Client: What surface does this minibinder cover on its target, a CHRD domain-containing protein from a Gemmatimonadota bacterium?

The target sequence: MASRYFLGNLLVLAVLAAACGDDETGPSEERFASVLSGAGEVPAVATSASGSASLKLRGSTMDVTVSVSNLGGAFAVHIHGPATTGQEADPVVGLPIADGVTSGTLASVTGATATSLRGLTVMKGTVSFDSALVLIRKGLAYINVHTEANPDGEIRGHIGKSATSNPDPPGGGGY

The starting binder: MTAEEFLLKFISKMPQFTPEKAKEAAATIAKQLEEFRAQGLSPEEILQKLSQIDWKKYIKDERKSKKAADIMYDVLLKVAQ

Backbone model:
């Protein structure tokens, strides 16, 4: 009994498992974005500089890219939290930045984890890299770009959930 | 521009410091930087030593001193080069 249908079912299951058994069962990718401006600073900063950021979180892994326009003298890019718009918070993660960028990609980190930070710095006093990911997921984090002209920050943007490639169908609603 | 002049210009823009404390901090850091370079310390060793600064000496408000320490770490990384 098991031998006959088991062989037939095994071949069918093996074919279906191979067709359905790709490696897409890992943690869902969550996407976040930030629009950085002087108006986002606390207090607001008058500047023509602007920026944007894209973040992808997958379990305990983070990708982050920060791009800028009309920015000079950048010396640091940090993720801060916990804070909402209009609040200030301590930095929790520092990003490695490209030297001398005034327009274009200022920071880009792929595959950062608590054990392989990929050039990120967990800031002194921050509990862990994983706690920074929690702040991002809760909407309690912002990106700040520090410049020589504005050491407290020249452009800031809150990190918010973006339209995602992996939206869960809601049981009863939207996003 | 000297390291002290650069540091003073930078620190003077930080709202956490009074002008008097900005001068004091800039002078102290510049002196320590010169001493560490004379000892042949690498940029990484210099940054490690400069990062031990007790910012509460310059800024009594605990929240402000912590914020200043965070900002200054990146400045110290730059000047330690």

Consultant: It covers target strand residues Phe75, Ala76 and His78, plus loops bearing Pro91, Pro151 and the acidic Glu88, Asp90, Glu148 and Asp152. The binder meets them with helix 1, the following loop and helix 4. All structures and outcomes here are model predictions, so experiments might disagree.

Client: What do Q16N and K67F do together?

Consultant: They are predicted to weaken binding. In the starting design, binder Gln16 hydrogen-bonds to target Asp152, and binder Lys67 forms a salt bridge with target Glu88. The mutant has no reliable placement. Asparagine has less reach and phenylalanine has no charge, so either could be responsible.

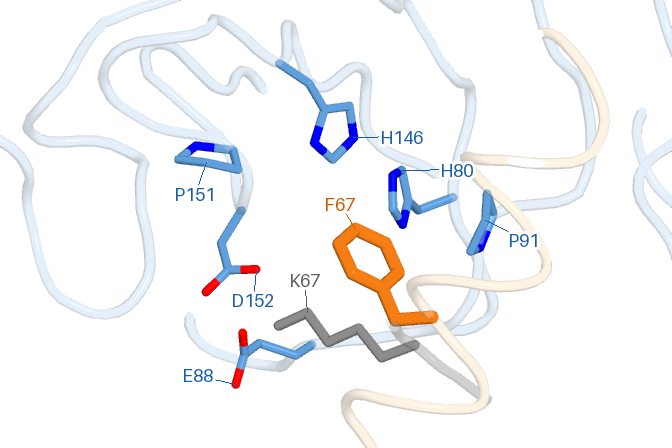
K67F near target Glu88, Pro151 and Asp152, with the old side chain gray, the new one orange and target residues blue. These views use one predicted model apiece and draw its polar contacts as dashes; a bond that most other predictions lack is treated as absent in the text.

Client: And F10Y, in helix 1?

Consultant: The calculation disfavors it. Binder Phe10 rests against target Phe75, Glu148 and Pro151, whereas with tyrosine the docking becomes uncertain. The added hydroxyl may be hard to accommodate there.

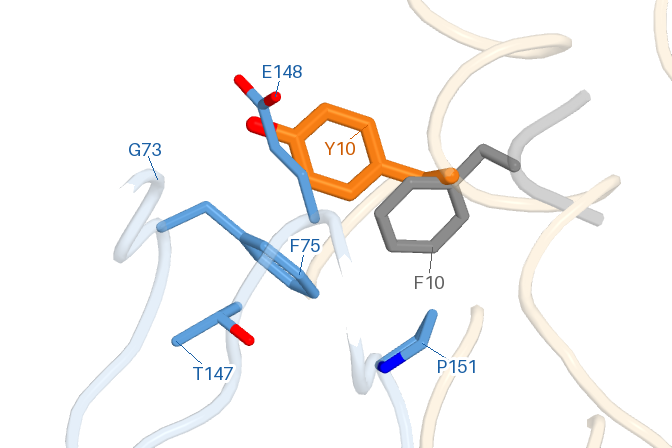
F10Y with target Phe75, Glu148 and Pro151.

Client: What about I11M, next door?

Consultant: It is predicted to improve binding, and this mutant becomes the current lead. Neither side chain touches the target consistently. Elsewhere, binder Lys9 gains a salt bridge to target Glu148, while binder Lys78 meets target Phe75 and pairs with Asp99. Flexible methionine may subtly adjust how the helices sit.

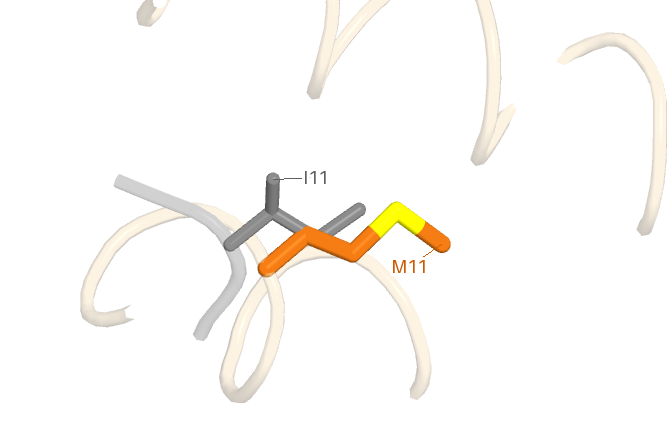
I11M, with no target residue close enough to draw.

Client: How do M14E and K78E fare on that background?

Consultant: They are predicted to impair binding severely, and no dependable complex emerges. Binder Met14 lies on target Pro151 in the current lead, and binder Lys78 pairs with target Asp99. Both glutamates bring negative charge toward an acidic surface, which plausibly hurts, though their effects can't be separated.

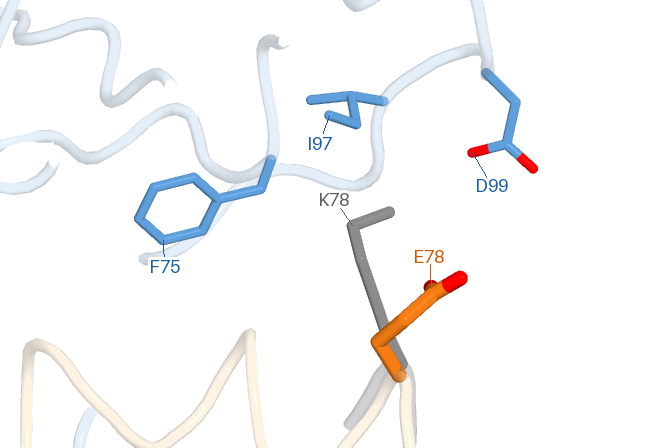
K78E laid onto the earlier design's pose, with target Phe75, Ile97 and Asp99.

Client: What happens with S65A, in helix 4?

Consultant: This one is favored by the calculation and joins Met11 in the current lead. Binder position 65 has no lasting target contact before or after, but binder Lys67 now leans on target Asp152. Alanine suits helices better than serine does, so it may steady this one.

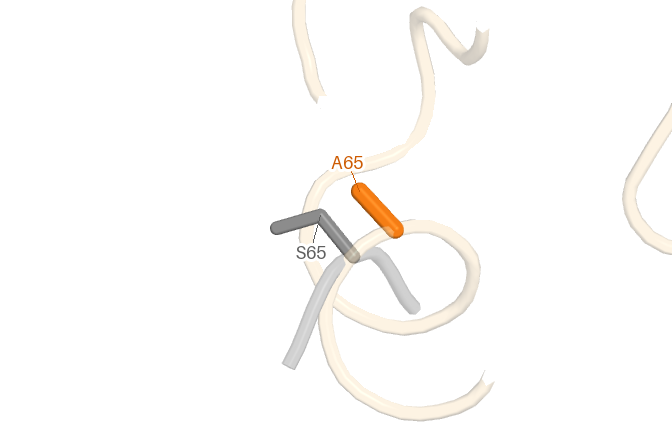
S65A, with no target residue in drawing range.

Client: And D70V with K78R?

Consultant: The pair is predicted to weaken binding sharply. Binder Asp70 sits against target Pro91, near the like-charged Asp90, and binder Lys78 engages target Phe75 and Asp99. Removing a repulsion while keeping a positive charge sounds harmless, yet the mutant has no convincing pose. Valine's branching or arginine's bulk could be the cause.

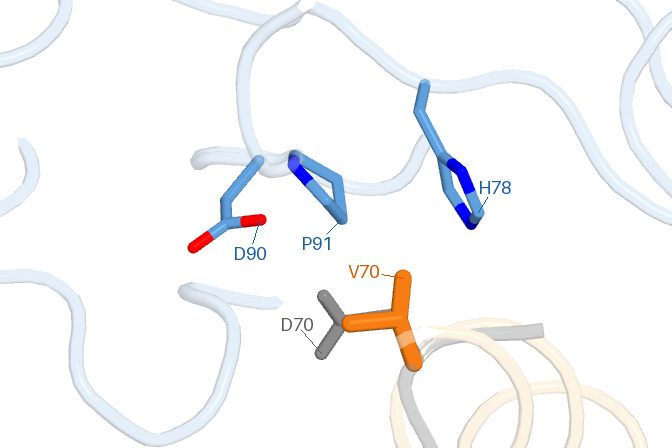
D70V with target His78, Asp90 and Pro91.

Client: What does K57Q do?

Consultant: Predicted binding is essentially unchanged, so the current lead keeps lysine. Neither residue at this binder loop position holds a contact with the target, which fits the indifference to charge.

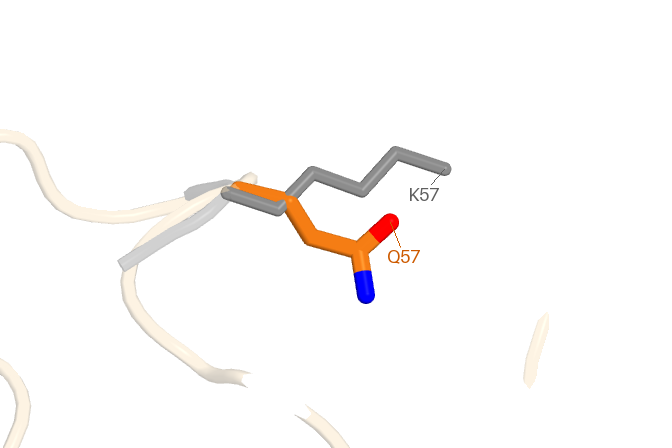
K57Q, with no target residue near enough to show.

Client: How about M11F?

Consultant: It is strongly disfavored by the calculation. Binder Met11 has no regular target contact, yet phenylalanine leaves the binder's placement in doubt. Perhaps a rigid ring disturbs internal packing that accepts isoleucine and methionine.

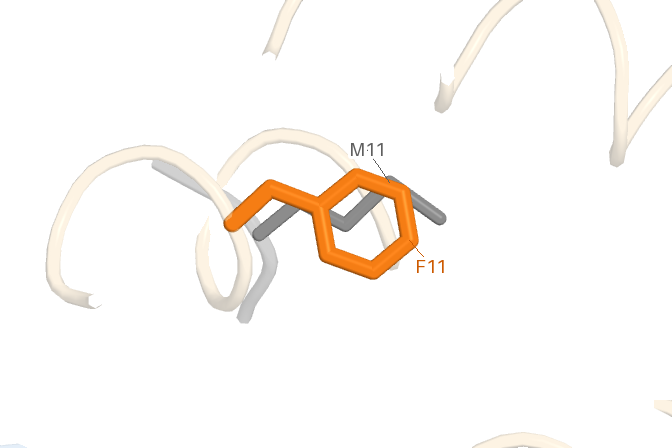
M11F, with no target residue close enough to appear.

Client: And F10A?

Consultant: It is predicted to impair binding greatly. In the current lead, binder Phe10 covers target Phe75 and Glu148; with alanine, no trustworthy arrangement appears. A methyl group probably leaves most of that space empty.

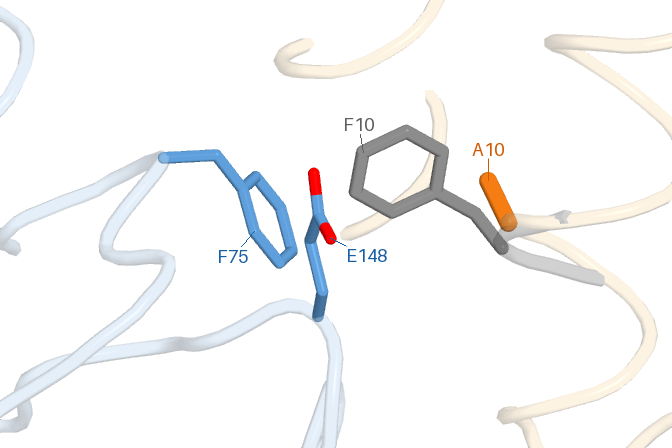
F10A laid onto the earlier design's pose, with target Phe75 and Glu148.

Client: What comes of Q52R with D70S?

Consultant: The calculation disfavors them heavily. Binder position 52, in helix 3, stays off the target. Binder Ser70 still touches target Pro91 and sheds the repulsion with Asp90, but binder Ile71 loses target Phe75. That lost hydrophobic contact may matter, though neither mutation can be blamed alone.

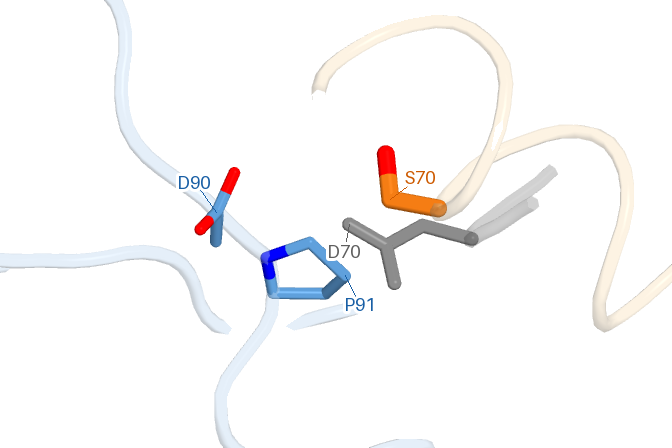
D70S with target Asp90 and Pro91.

Client: And F6K with P15K?

Consultant: Together they are predicted to strengthen binding, and both enter the current lead. Binder position 6 makes no persistent target contact either way. Binder Pro15 simply rests on target Asp152; Lys15 keeps that contact, hydrogen-bonds to it through the backbone, and reaches the backbone of target Val42 with another hydrogen bond. Unlike proline, lysine has a backbone NH and a long polar side chain to offer. These gains may outweigh binder Lys67 leaving target Asp152 and binder Lys78 leaving target Phe75, but F6K could also contribute.

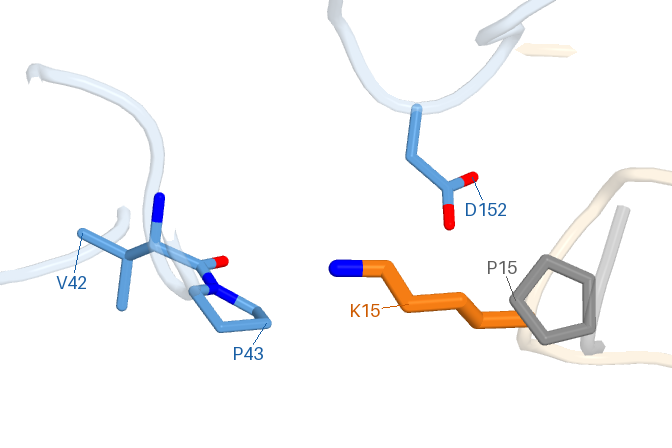
P15K with target Val42, Pro43 and Asp152.

Client: What about F10L?

Consultant: Leucine is predicted to weaken binding. It keeps binder Phe10's contacts with target Phe75 and Glu148 and adds Pro151, while binder Lys78 returns to target Phe75. The contacts alone don't explain the decline; a flat aromatic ring may simply fit better.

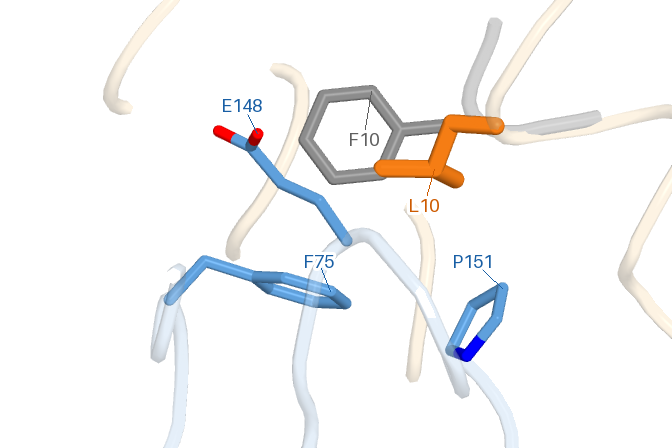
F10L with target Phe75, Glu148 and Pro151.

Client: How does D74L come out, in helix 4?

Consultant: It is predicted to impair binding substantially. Binder Asp74 lies against target Phe75 and Ala76 and hydrogen-bonds to His78. Of these, leucine keeps only Phe75, and binder Asp70 also loses target Pro91. Binder Phe10 gains target Pro151 and binder Lys15 pairs with target Glu88, apparently without compensating. The aspartate's hydrogen bond likely helps position the helix.

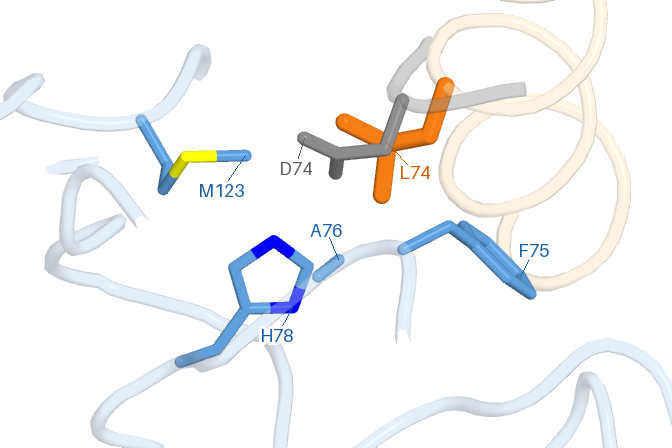
D74L with target Phe75, Ala76, His78 and Met123.

Client: And K13W with M14K?

Consultant: That combination is strongly disfavored by the calculation. Binder Lys13 lies along target Ala149 and Pro151, and binder Met14 also touches Pro151. The mutant finds no credible binding position. Tryptophan might crowd the loop, or lysine might be a poor substitute for nonpolar methionine.

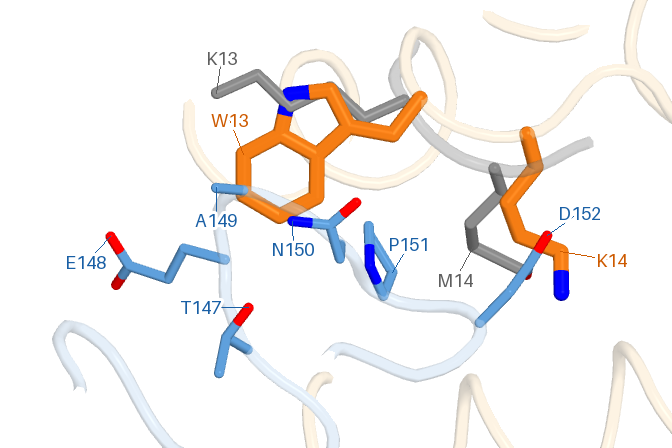
K13W and M14K laid onto the earlier design's pose, with target Glu148, Ala149, Pro151 and Asp152.

Client: What does V75L do?

Consultant: It is predicted to weaken binding markedly. Binder Val75 nestles against target Phe75, whereas the larger leucine only grazes it, although binder Phe10 picks up target Pro151. Shape seems to matter more here than extra hydrophobic bulk.

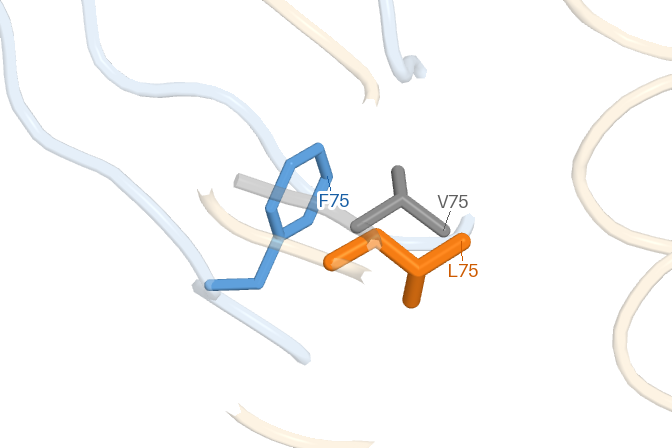
V75L with target Phe75.

Client: Which design is best overall?

Consultant: The one carrying F6K, I11M, P15K and S65A. It is predicted to bind far better than the start, with a confidently modelled interface.

Its sequence: MTAEEKLLKFMSKMKQFTPEKAKEAAATIAKQLEEFRAQGLSPEEILQKLSQIDWKKYIKDERKAKKAADIMYDVLLKVAQ

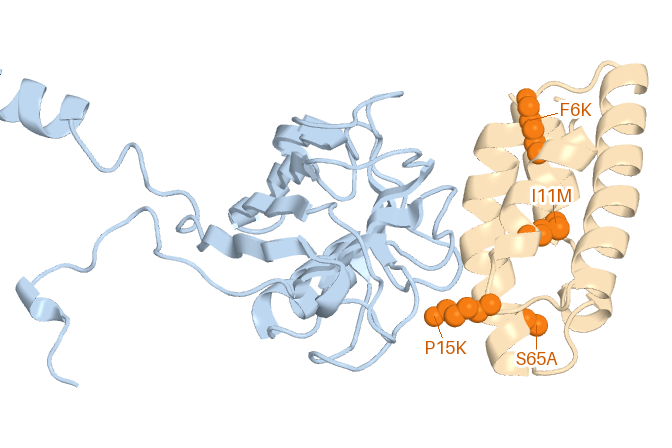
The final complex, with the target pale blue, the binder pale orange and side chains that differ from the start as orange spheres.

Client: So what does this target want from a binder?

Consultant: The predictions favor a closely fitted hydrophobic center over target Phe75 and Pro151, supplied by binder Phe10, Met14, Ile71 and Val75, with binder Asp74 hydrogen-bonding to target His78. Around it, binder Lys9, Lys66 and Lys67 pair with target Glu148, Asp90 and Glu88, respectively. Binder Lys13 lies along target Ala149 and Pro151, while binder Lys15 and Gln16 provide hydrogen bonds to target Asp152. Away from the interface, Met11 and Ala65 are preferred in the binder.

The calculation argues against tyrosine, leucine or alanine at binder position 10, phenylalanine at 11, and leucine at 74 or 75. It also suggests caution in replacing binder Met14, Asp70 or Lys78, although that evidence comes only from paired mutations.